A leucine closes the chain of the target, a DUF493 domain-containing protein, and sits in a binding site that spans both helices and strands. What does a nanobody need in order to fit there?

The target sequence: MEEKKINKKIEFTDIPEGTSTDIYANLKEKLESVEKFPGVYNFKFIITGGREKIDELRTILPYDEFIEQPSKTGKYVSITVKKQMQNADEVIAIYKSAGNISGIMTL

The starting nanobody: EVQLVESGGGLVQPGRSLTLSCAASGFTVSEYTSGWYRQAPGKQRELVAAIGKRLPGAADSVKGRFTISRDNAKNSIYLQMNSLRPEDTALYYCAAEKGDNFDFDYWGQGTQVTVSS

Modelled complex:
Amino acid sequence: MEEKKINKKIEFTDIPEGTSTDIYANLKEKLESVEKFPGVYNFKFIITGGREKIDELRTILPYDEFIEQPSKTGKYVSITVKKQMQNADEVIAIYKSAGNISGIMTL
Amino acid sequence: EVQLVESGGGLVQPGRSLTLSCAASGFTVSEYTSGWYRQAPGKQRELVAAIGKRLPGAADSVKGRFTISRDNAKNSIYLQMNSLRPEDTALYYCAAEKGDNFDFDYWGQGTQVTVSS
């Protein structure tokens, strides 16, 4: 129950070199070390470009609740999605699909 | 207290590359969301790239050319700028926040990048 929490201070994010496969391999190892699978994963997406881009994300996640939080300036919207995931590969598949949306960042 | 100090700006020719650095103190960069913003004369400040706990991202206007990175050992954030264009001319700011909603609380003073023949 009180196993590994995501709030650890140490992070090993490397510089991306222009290949999506390499950055996702590093992400997979990180997810497997700090997350518990199967379990609920908290996706965080940052979107510019308004409702149209949120609708594009909805096509990837059609049945999940979006918790929307606009930035103070209103230029960005933070979307949090809590989703039951079986393993790190499922998380990465969603990140890959979302990465094709212009104006979106995953954190 | 929290401090962000940018460096690496300068005058470069179009098509060349430049690396900006941001030295952070008063917080651990791995625990914060960091970003690079730029502001050209007469324009609004705009996000260029950001890096959170998991993945980096870049604005569409610079995607494929600019890459943000983080060195946790040096407590520093970098922006690699390739294939520079005159429209990239701007004052570049490093920014940081503890949250992840792009409501940045801390800002550096900026470093000037000028792309001109």
């Amino acid at each position: 129950m009180e196993e590994k929490k995501i709030n650890k201070k140490i992070e090993f994010t490397d510089i991306p070199e222009g290949t999506s496969t390499d950055i996702y391999a590093n992400l997979k190892e990180k997810l497997e070390s700090v997350e518990k699978f199967p379990g609920v994963y908290n996706f965080k997406f940052i979107i510019t470009g308004g409702r149209e881009k949120i609708d594009e994300l909805r096509t990837i996640l059609p049945y999940d609740e979006f918790i929307e939080q606009p930035s103070k300036t209103g230029k960005y919207v933070s979307i949090t999605v809590k989703k039951q995931m079986q393993n790190a590969d499922e998380v990465i598949a969603i990140y890959k699909s979302a990465g094709n949306i212009s104006g979106i960042m995953t954190l | 207290e929290v401090q962000l100090v940018e460096s690496g700006g300068g005058l470069v020719q179009p098509g060349r590359s430049l690396t900006l650095s941001c030295a952070a103190s008063g917080f651990t960069v791995s625990e914060y969301t960091s970003g690079w913003y730029r502001q050209a004369p007469g324009k609004q400040r705009e996000l260029v790239a950001a890096i959170g706990k998991r993945l980096p991202g870049a604005a569409d206007s610079v995607k494929g050319r600019f890459t943000i990175s983080r060195d946790n050992a040096k407590n520093s954030i970098y922006l690699q700028m390739n294939s520079l264009r005159p429209e990239d001319t701007a004052l570049y700011y490093c920014a940081a926040e503890k949250g992840d909603n792009f409501d940045f609380d801390y800002w550096g003073q900026g470093t000037q990048v000028t792309v001109s023949s």

Every structure and every change in binding here comes from a computer prediction, with nothing measured at the bench. Numbering runs sequentially along each chain, without an antibody scheme. Edits are always to the binder, and each design is built on the best so far, the incumbent.

At the start, the binder's CDR2 loop lies against target L27, Y41 and Y95, while CDR3 covers the strand residues K44, I46 and Y76.

What happens with G52I+R54H+P56I in CDR2, where G52 grazes target L107, R54 meets L27, Y41 and L107, and P56 rests on P16? The design comes out behind in the prediction. It has no reliable pose, so contacts cannot tell us which edit is responsible.

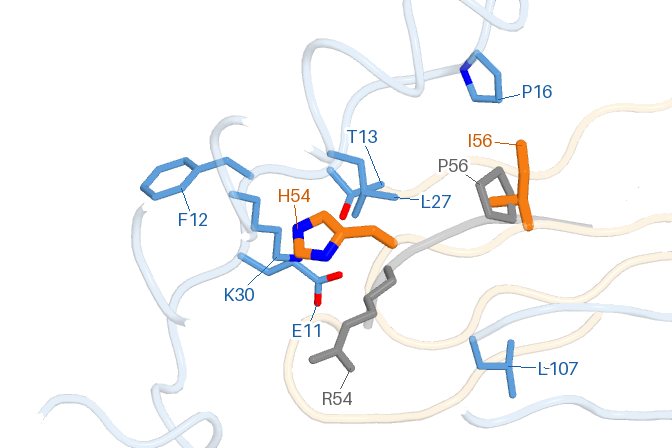
R54H and P56I are overlaid on the earlier pose near target P16, L27 and L107, with old side chains gray, new ones orange and target residues blue. These views use one predicted model apiece and draw its polar contacts as dashes; the text counts only contacts that most of the models share.

In CDR3, N101 hydrogen-bonds to target S78, so how does N101T fare? Predicted binding is about the same, and the starting design stays. The pose shifts and threonine lies against target Q69, perhaps trading one modest contact for another.

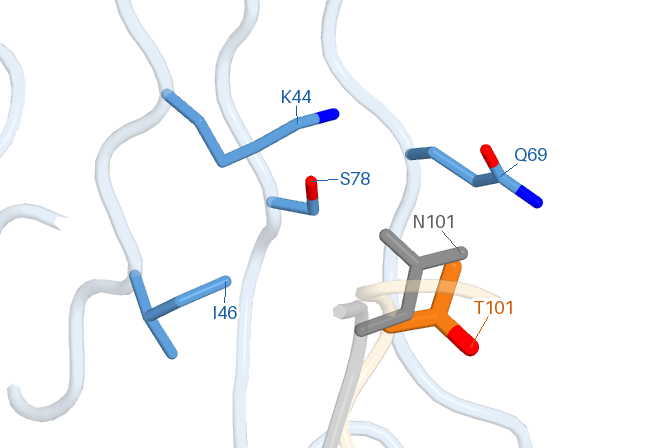
N101T is shown with target K44, I46, Q69 and S78.

What about S30E, at a CDR1 position with no lasting target contact? It draws level in the prediction and is not kept. Although the pose moves, glutamate finds no steady partner either.

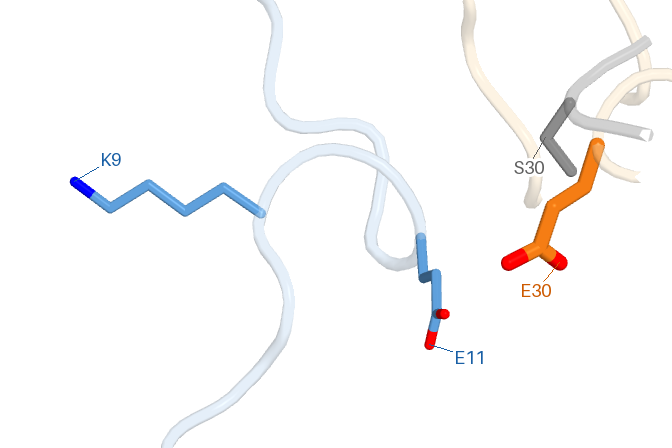
S30E is shown with target K9 and E11.

Binder R54 lies against target L27 and L107 and hydrogen-bonds to Y41, so what follows from R54Y? The design comes out far ahead in the prediction and becomes the incumbent. In a shifted pose, tyrosine nestles among target L27, K30, L31, V34, E35 and Y41 and hydrogen-bonds to E35, while binder K53 gains a salt bridge to that same glutamate. This largely nonpolar patch with an acidic edge probably suits a broad ring tipped with a hydroxyl.

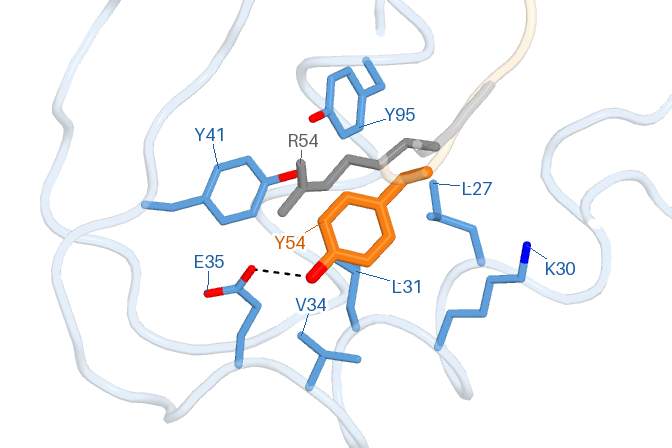
R54Y is shown among target L27, K30, L31, V34, E35 and Y41.

What would you expect of F102G, given that this CDR3 phenylalanine contacts target I46, Y76 and L107? The design is predicted to bind more tightly, and the edit is carried forward. Glycine only brushes target K44, Q69 and S78, but binder framework residue L47 now reaches target I46. Losing the ring may let the loop and its neighbors settle more comfortably.

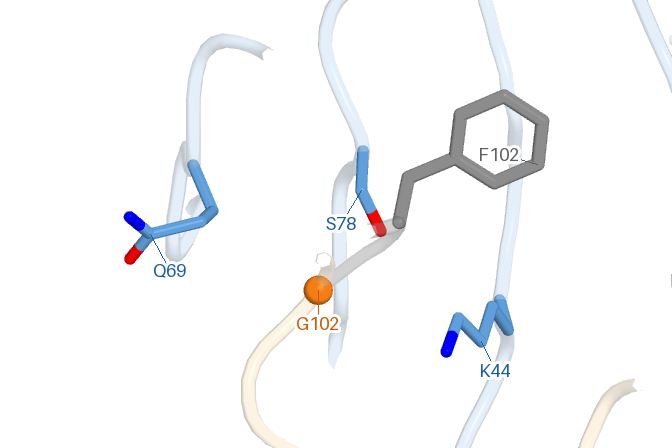
F102G is shown near target K44, Q69 and S78, with the old binder overlaid on the new pose.

How about P56L+G57L+F104L, where P56 lightly touches target F12, T106 and L107, G57 skims M105 and L107, and F104 grazes Y76? The prediction puts it far behind. The pose shifts, with L56 against target E11, F12 and T13, L57 against I46, M105 and L107, and L104 without a steady partner. Binder Y37 loses its hydrogen bond to target Y76, suggesting that the new contacts cost the existing fit.

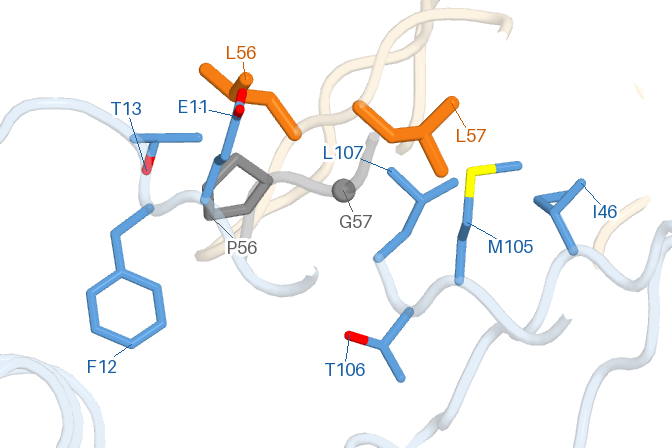
P56L and G57L are shown with target E11, F12, T13, I46, M105 and L107.

Where does G57Y+A59G+G102R land, when G57 and A59 skim target M105 and G102 brushes K44, Q69 and S78? Much weaker binding is predicted. Y57 meets target M105, G59 has no steady contact, and R102 lies on I46, Y76 and M105. The binder moves and its L47 leaves target I46, so bulk at either former glycine may be disruptive.

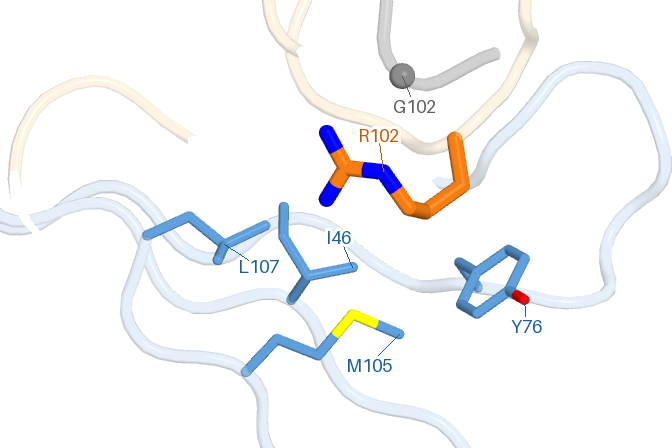
G102R is shown near target I46, Y76, M105 and L107, with the old binder overlaid on the new pose.

Binder Y54 fills the helical patch and hydrogen-bonds to target E35, so what does Y54E do? It falls far behind in the prediction. Glutamate puts a negative charge beside target E35, the pose shifts, and binder K53 loses its salt bridge. Repulsion and lost packing probably both contribute.

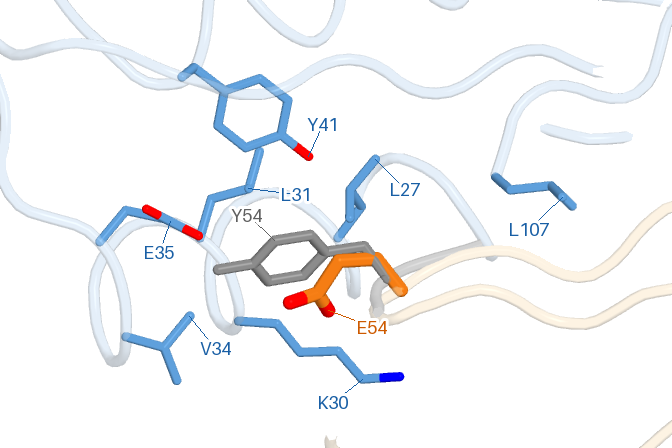
Y54E is shown among target L27, L31, V34, E35 and Y41.

What of G57I alone, at the glycine that skims target M105 and L107? This design is predicted to bind far more weakly. Isoleucine presses against both, but the pose shifts: binder Y37 loses its bond to target Y76, A50 leaves target L107, and L55 leaves target T106. The single edit suggests that a bulky residue here keeps the rest of the binder from seating.

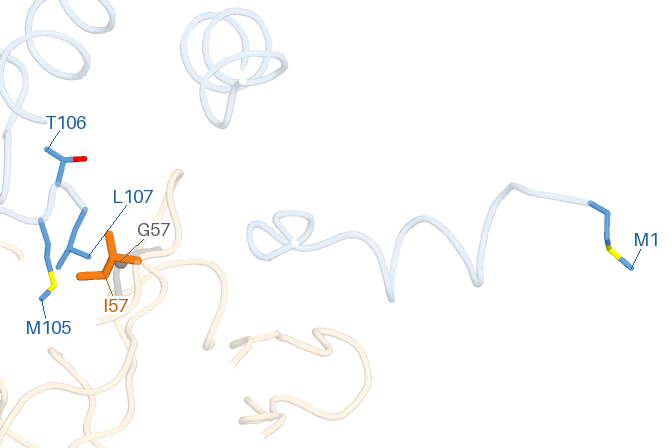
G57I is shown with target M105, T106 and L107.

How does Y32K+T33I+D103L compare, where Y32 has no steady contact, T33 grazes target K44 and L107, and D103 rests on K72? It comes out ahead in the prediction, and all three edits enter the incumbent. K32 remains unengaged, I33 fits against target K44 and L107, and L103 against Q69 and Y76. The backbones of binder residues 100, 101 and 102 gain hydrogen bonds to target K44, S78 and Y76, respectively, although binder E97 loses a salt bridge to K44. Nonpolar packing may help seat CDR3 along the strands, but no single edit can take the credit.

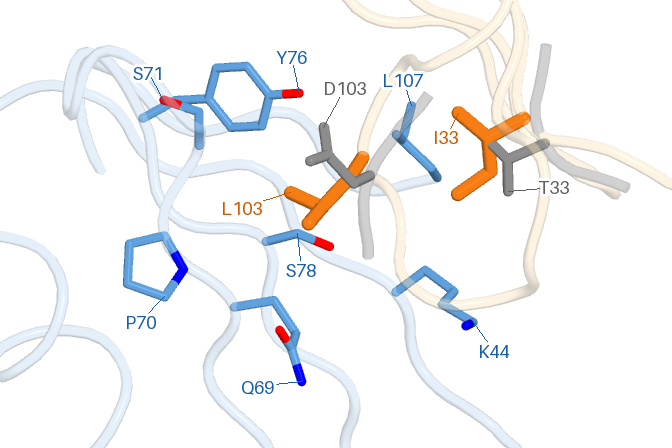
D103L and T33I are shown with target K44, Q69, Y76 and L107.

What comes of G52Y+A58V+D100A, when G52 grazes target L107, A58 skims M105, and the D100 backbone bonds to K44? The prediction places it behind the incumbent. Y52 lies against target K44 and L107, V58 still only skims M105, and A100 loses steady contact. The salt bridge from binder K53 and the backbone bond from binder N101 also disappear, which may outweigh the new packing.

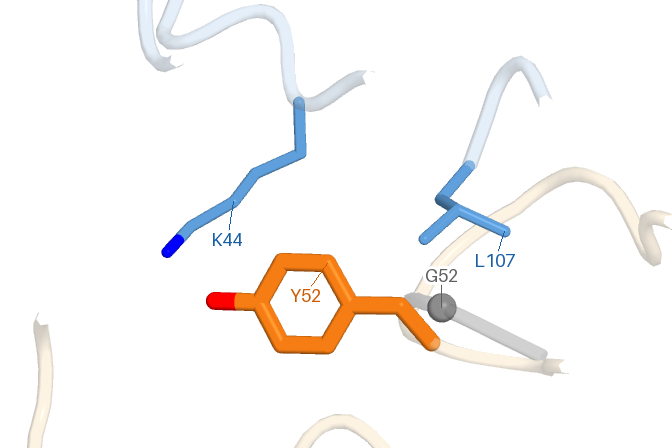
G52Y is shown with target K44 and L107.

Binder P56 now lightly touches target I15, I23, T106 and L107, so does P56G matter? Predicted binding hardly changes, and proline stays. Glycine makes a backbone-to-backbone hydrogen bond with target T106 while binder A50 loses contact with L107, possibly an even exchange.

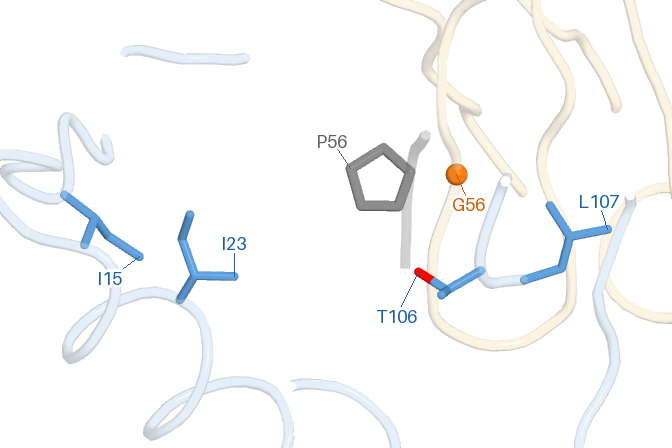
P56G is shown with target I15, I23, T106 and L107.

And S34M+D100G+N101D, where S34 has no steady contact and D100 and N101 bond through their backbones to target K44 and S78? The prediction is roughly a tie, leaving the incumbent in place. M34 finds no partner, both bonds survive, and the binder's F104 backbone gains one to target Y76. Backbone bonds can outlast a change of side chain, which may explain the tolerance.

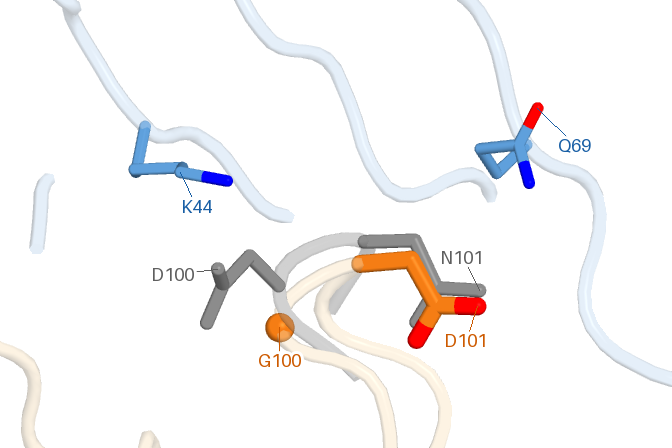
N101D and D100G are shown with target K44 and Q69.

What about G52V+L55V+G57V, where both glycines graze target L107 and L55 sits among I23, Y24, L27, Y95, T106 and L107? The design comes out far behind in the prediction. In a shifted pose, V52 meets target K44 and M105, V57 meets M105, and V55 retains only Y95. The shorter side chain probably underfills the leucine's pocket, though its effect cannot be separated from those of the other valines.

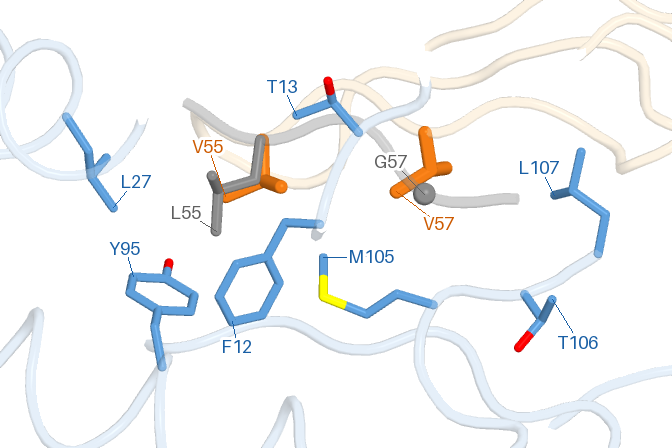
L55V and G57V are shown with target L27, Y95, M105, T106 and L107.

How does N101D fare by itself, at the residue whose backbone bonds to target S78? It is predicted to bind about as well as the incumbent, which stays. Aspartate keeps the bond, consistent with the main chain doing the work here.

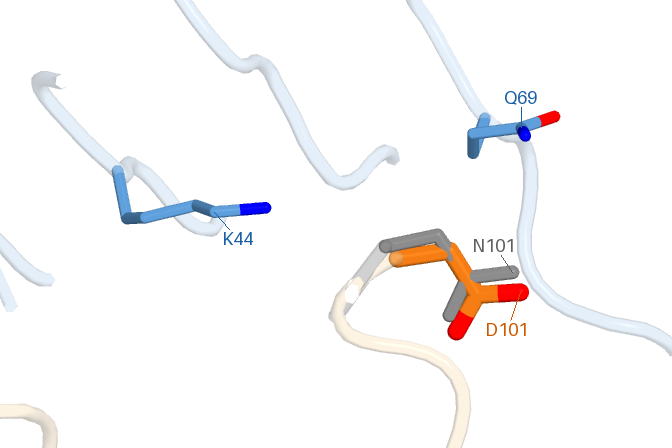
N101D is shown with target K44 and Q69.

Binder G52 makes only glancing contact with target L107, so what does G52M bring? Predicted binding is far weaker. Methionine reaches target K44, while binder Y54 loses touch with target V34. The added bulk may disturb CDR2, but these small contact changes do not fully explain so large a drop.

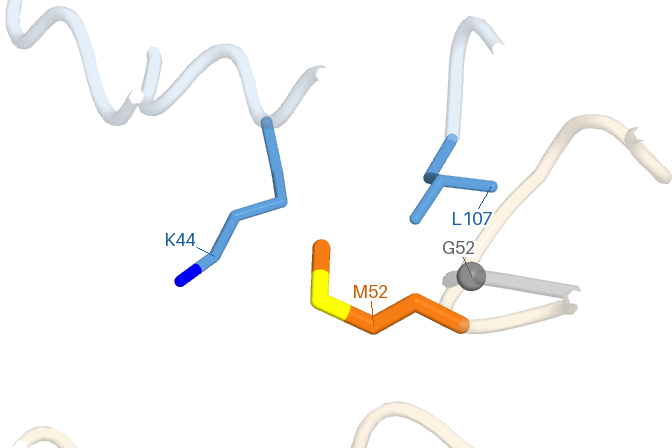
G52M is shown with target K44 and L107.

What if the same glycine beside target L107 takes the edit G52R? This comes out about even in the prediction, and glycine is retained. Arginine lies along target K44 and L107 and hydrogen-bonds to the backbones of N42 and L107. Binder Y54 again loses target V34, and L55 loses L107, so the polar bonds may be paying for the bulk.

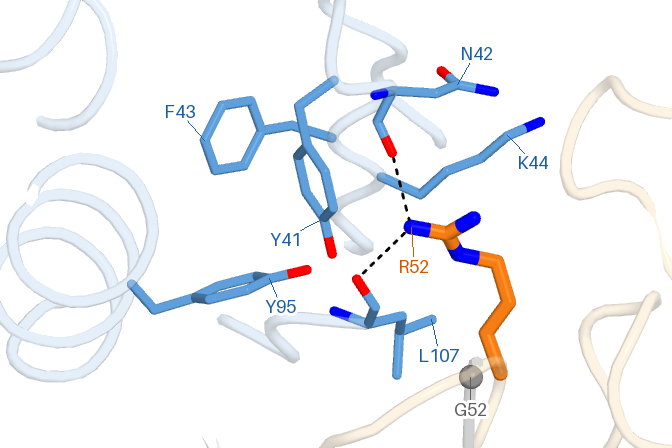
G52R is shown with target Y41, N42, K44 and L107.

How does Y54I perform, replacing the ring that spans target L27, K30, L31, V34, E35 and Y41? The design is predicted to bind more weakly. Isoleucine keeps only target L31 and has no hydroxyl to offer E35, so being nonpolar seems insufficient here.

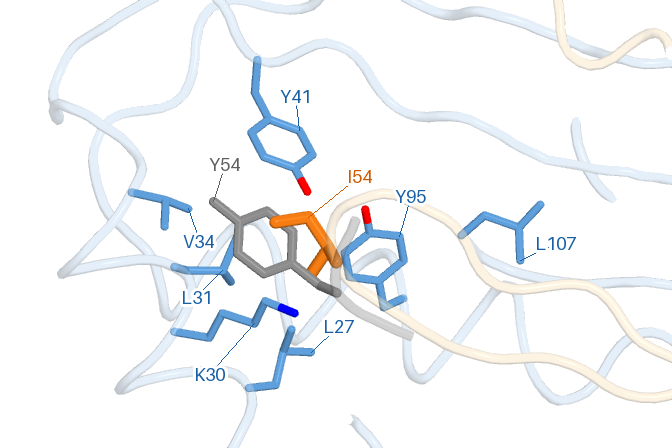
Y54I is shown among target L27, K30, L31, V34 and Y41.

And what of Y54R, which puts the starting residue in place of the tyrosine bonded to target E35? It comes out behind in the prediction. Arginine contacts target L27, hydrogen-bonds to Y41 and forms a salt bridge with E35, but binder K53 loses its own bridge. Matching the charge apparently cannot replace the ring's broader packing.

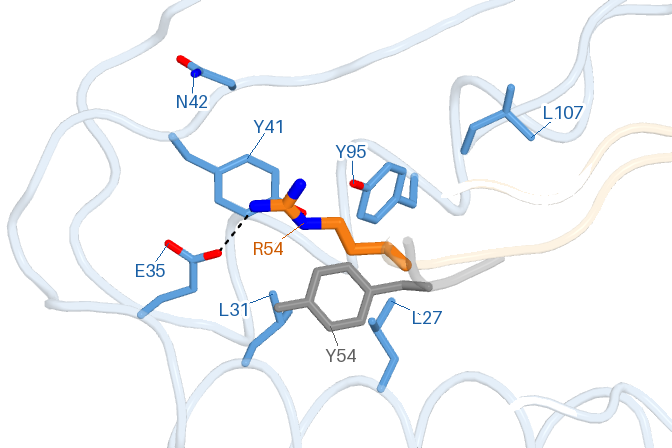
Y54R is shown among target L27, L31, E35 and Y41.

The best design overall carries Y32K+T33I+R54Y+F102G+D103L. It comes out far ahead of the start in the prediction, with a confidently modelled interface.

Its sequence: EVQLVESGGGLVQPGRSLTLSCAASGFTVSEKISGWYRQAPGKQRELVAAIGKYLPGAADSVKGRFTISRDNAKNSIYLQMNSLRPEDTALYYCAAEKGDNGLFDYWGQGTQVTVSS

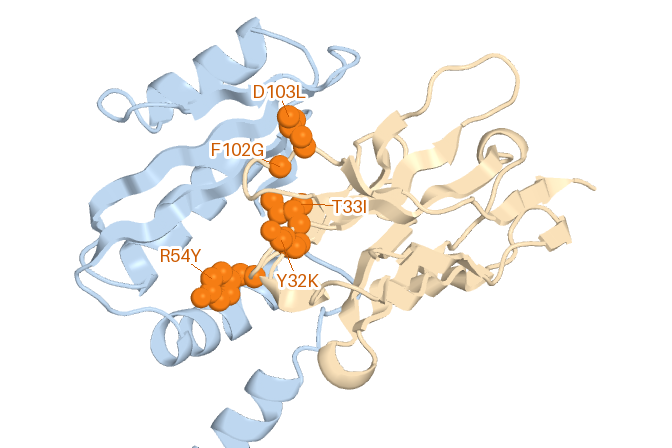
The final complex is shown with the target pale blue, the binder pale orange and side chains that differ from the start as orange spheres.

So what does this target want from a binder? In CDR2, the predictions favor tyrosine at 54 to cover the helical patch and bond to target E35, with lysine at 53 sharing that glutamate and leucine at 55 filling the neighboring nonpolar pocket. Along the strands, they favor glycine over phenylalanine at 102, in a CDR3 whose backbone bonds to target K44, S78 and Y76. Nonpolar side chains at binder 33 and 103 also fit, though they are tested only as part of a group. Binder Y37, L47 and F104 complete the surface over target I46, Y76 and M105, while binder positions 30 and 101 tolerate the edits tried.

The predictions argue against a negative charge at binder 54, bulky side chains at 57, and bulk at 52 that brings no compensating hydrogen bonds. They favor judging each new contact by what the rest of the interface gives up to make room for it.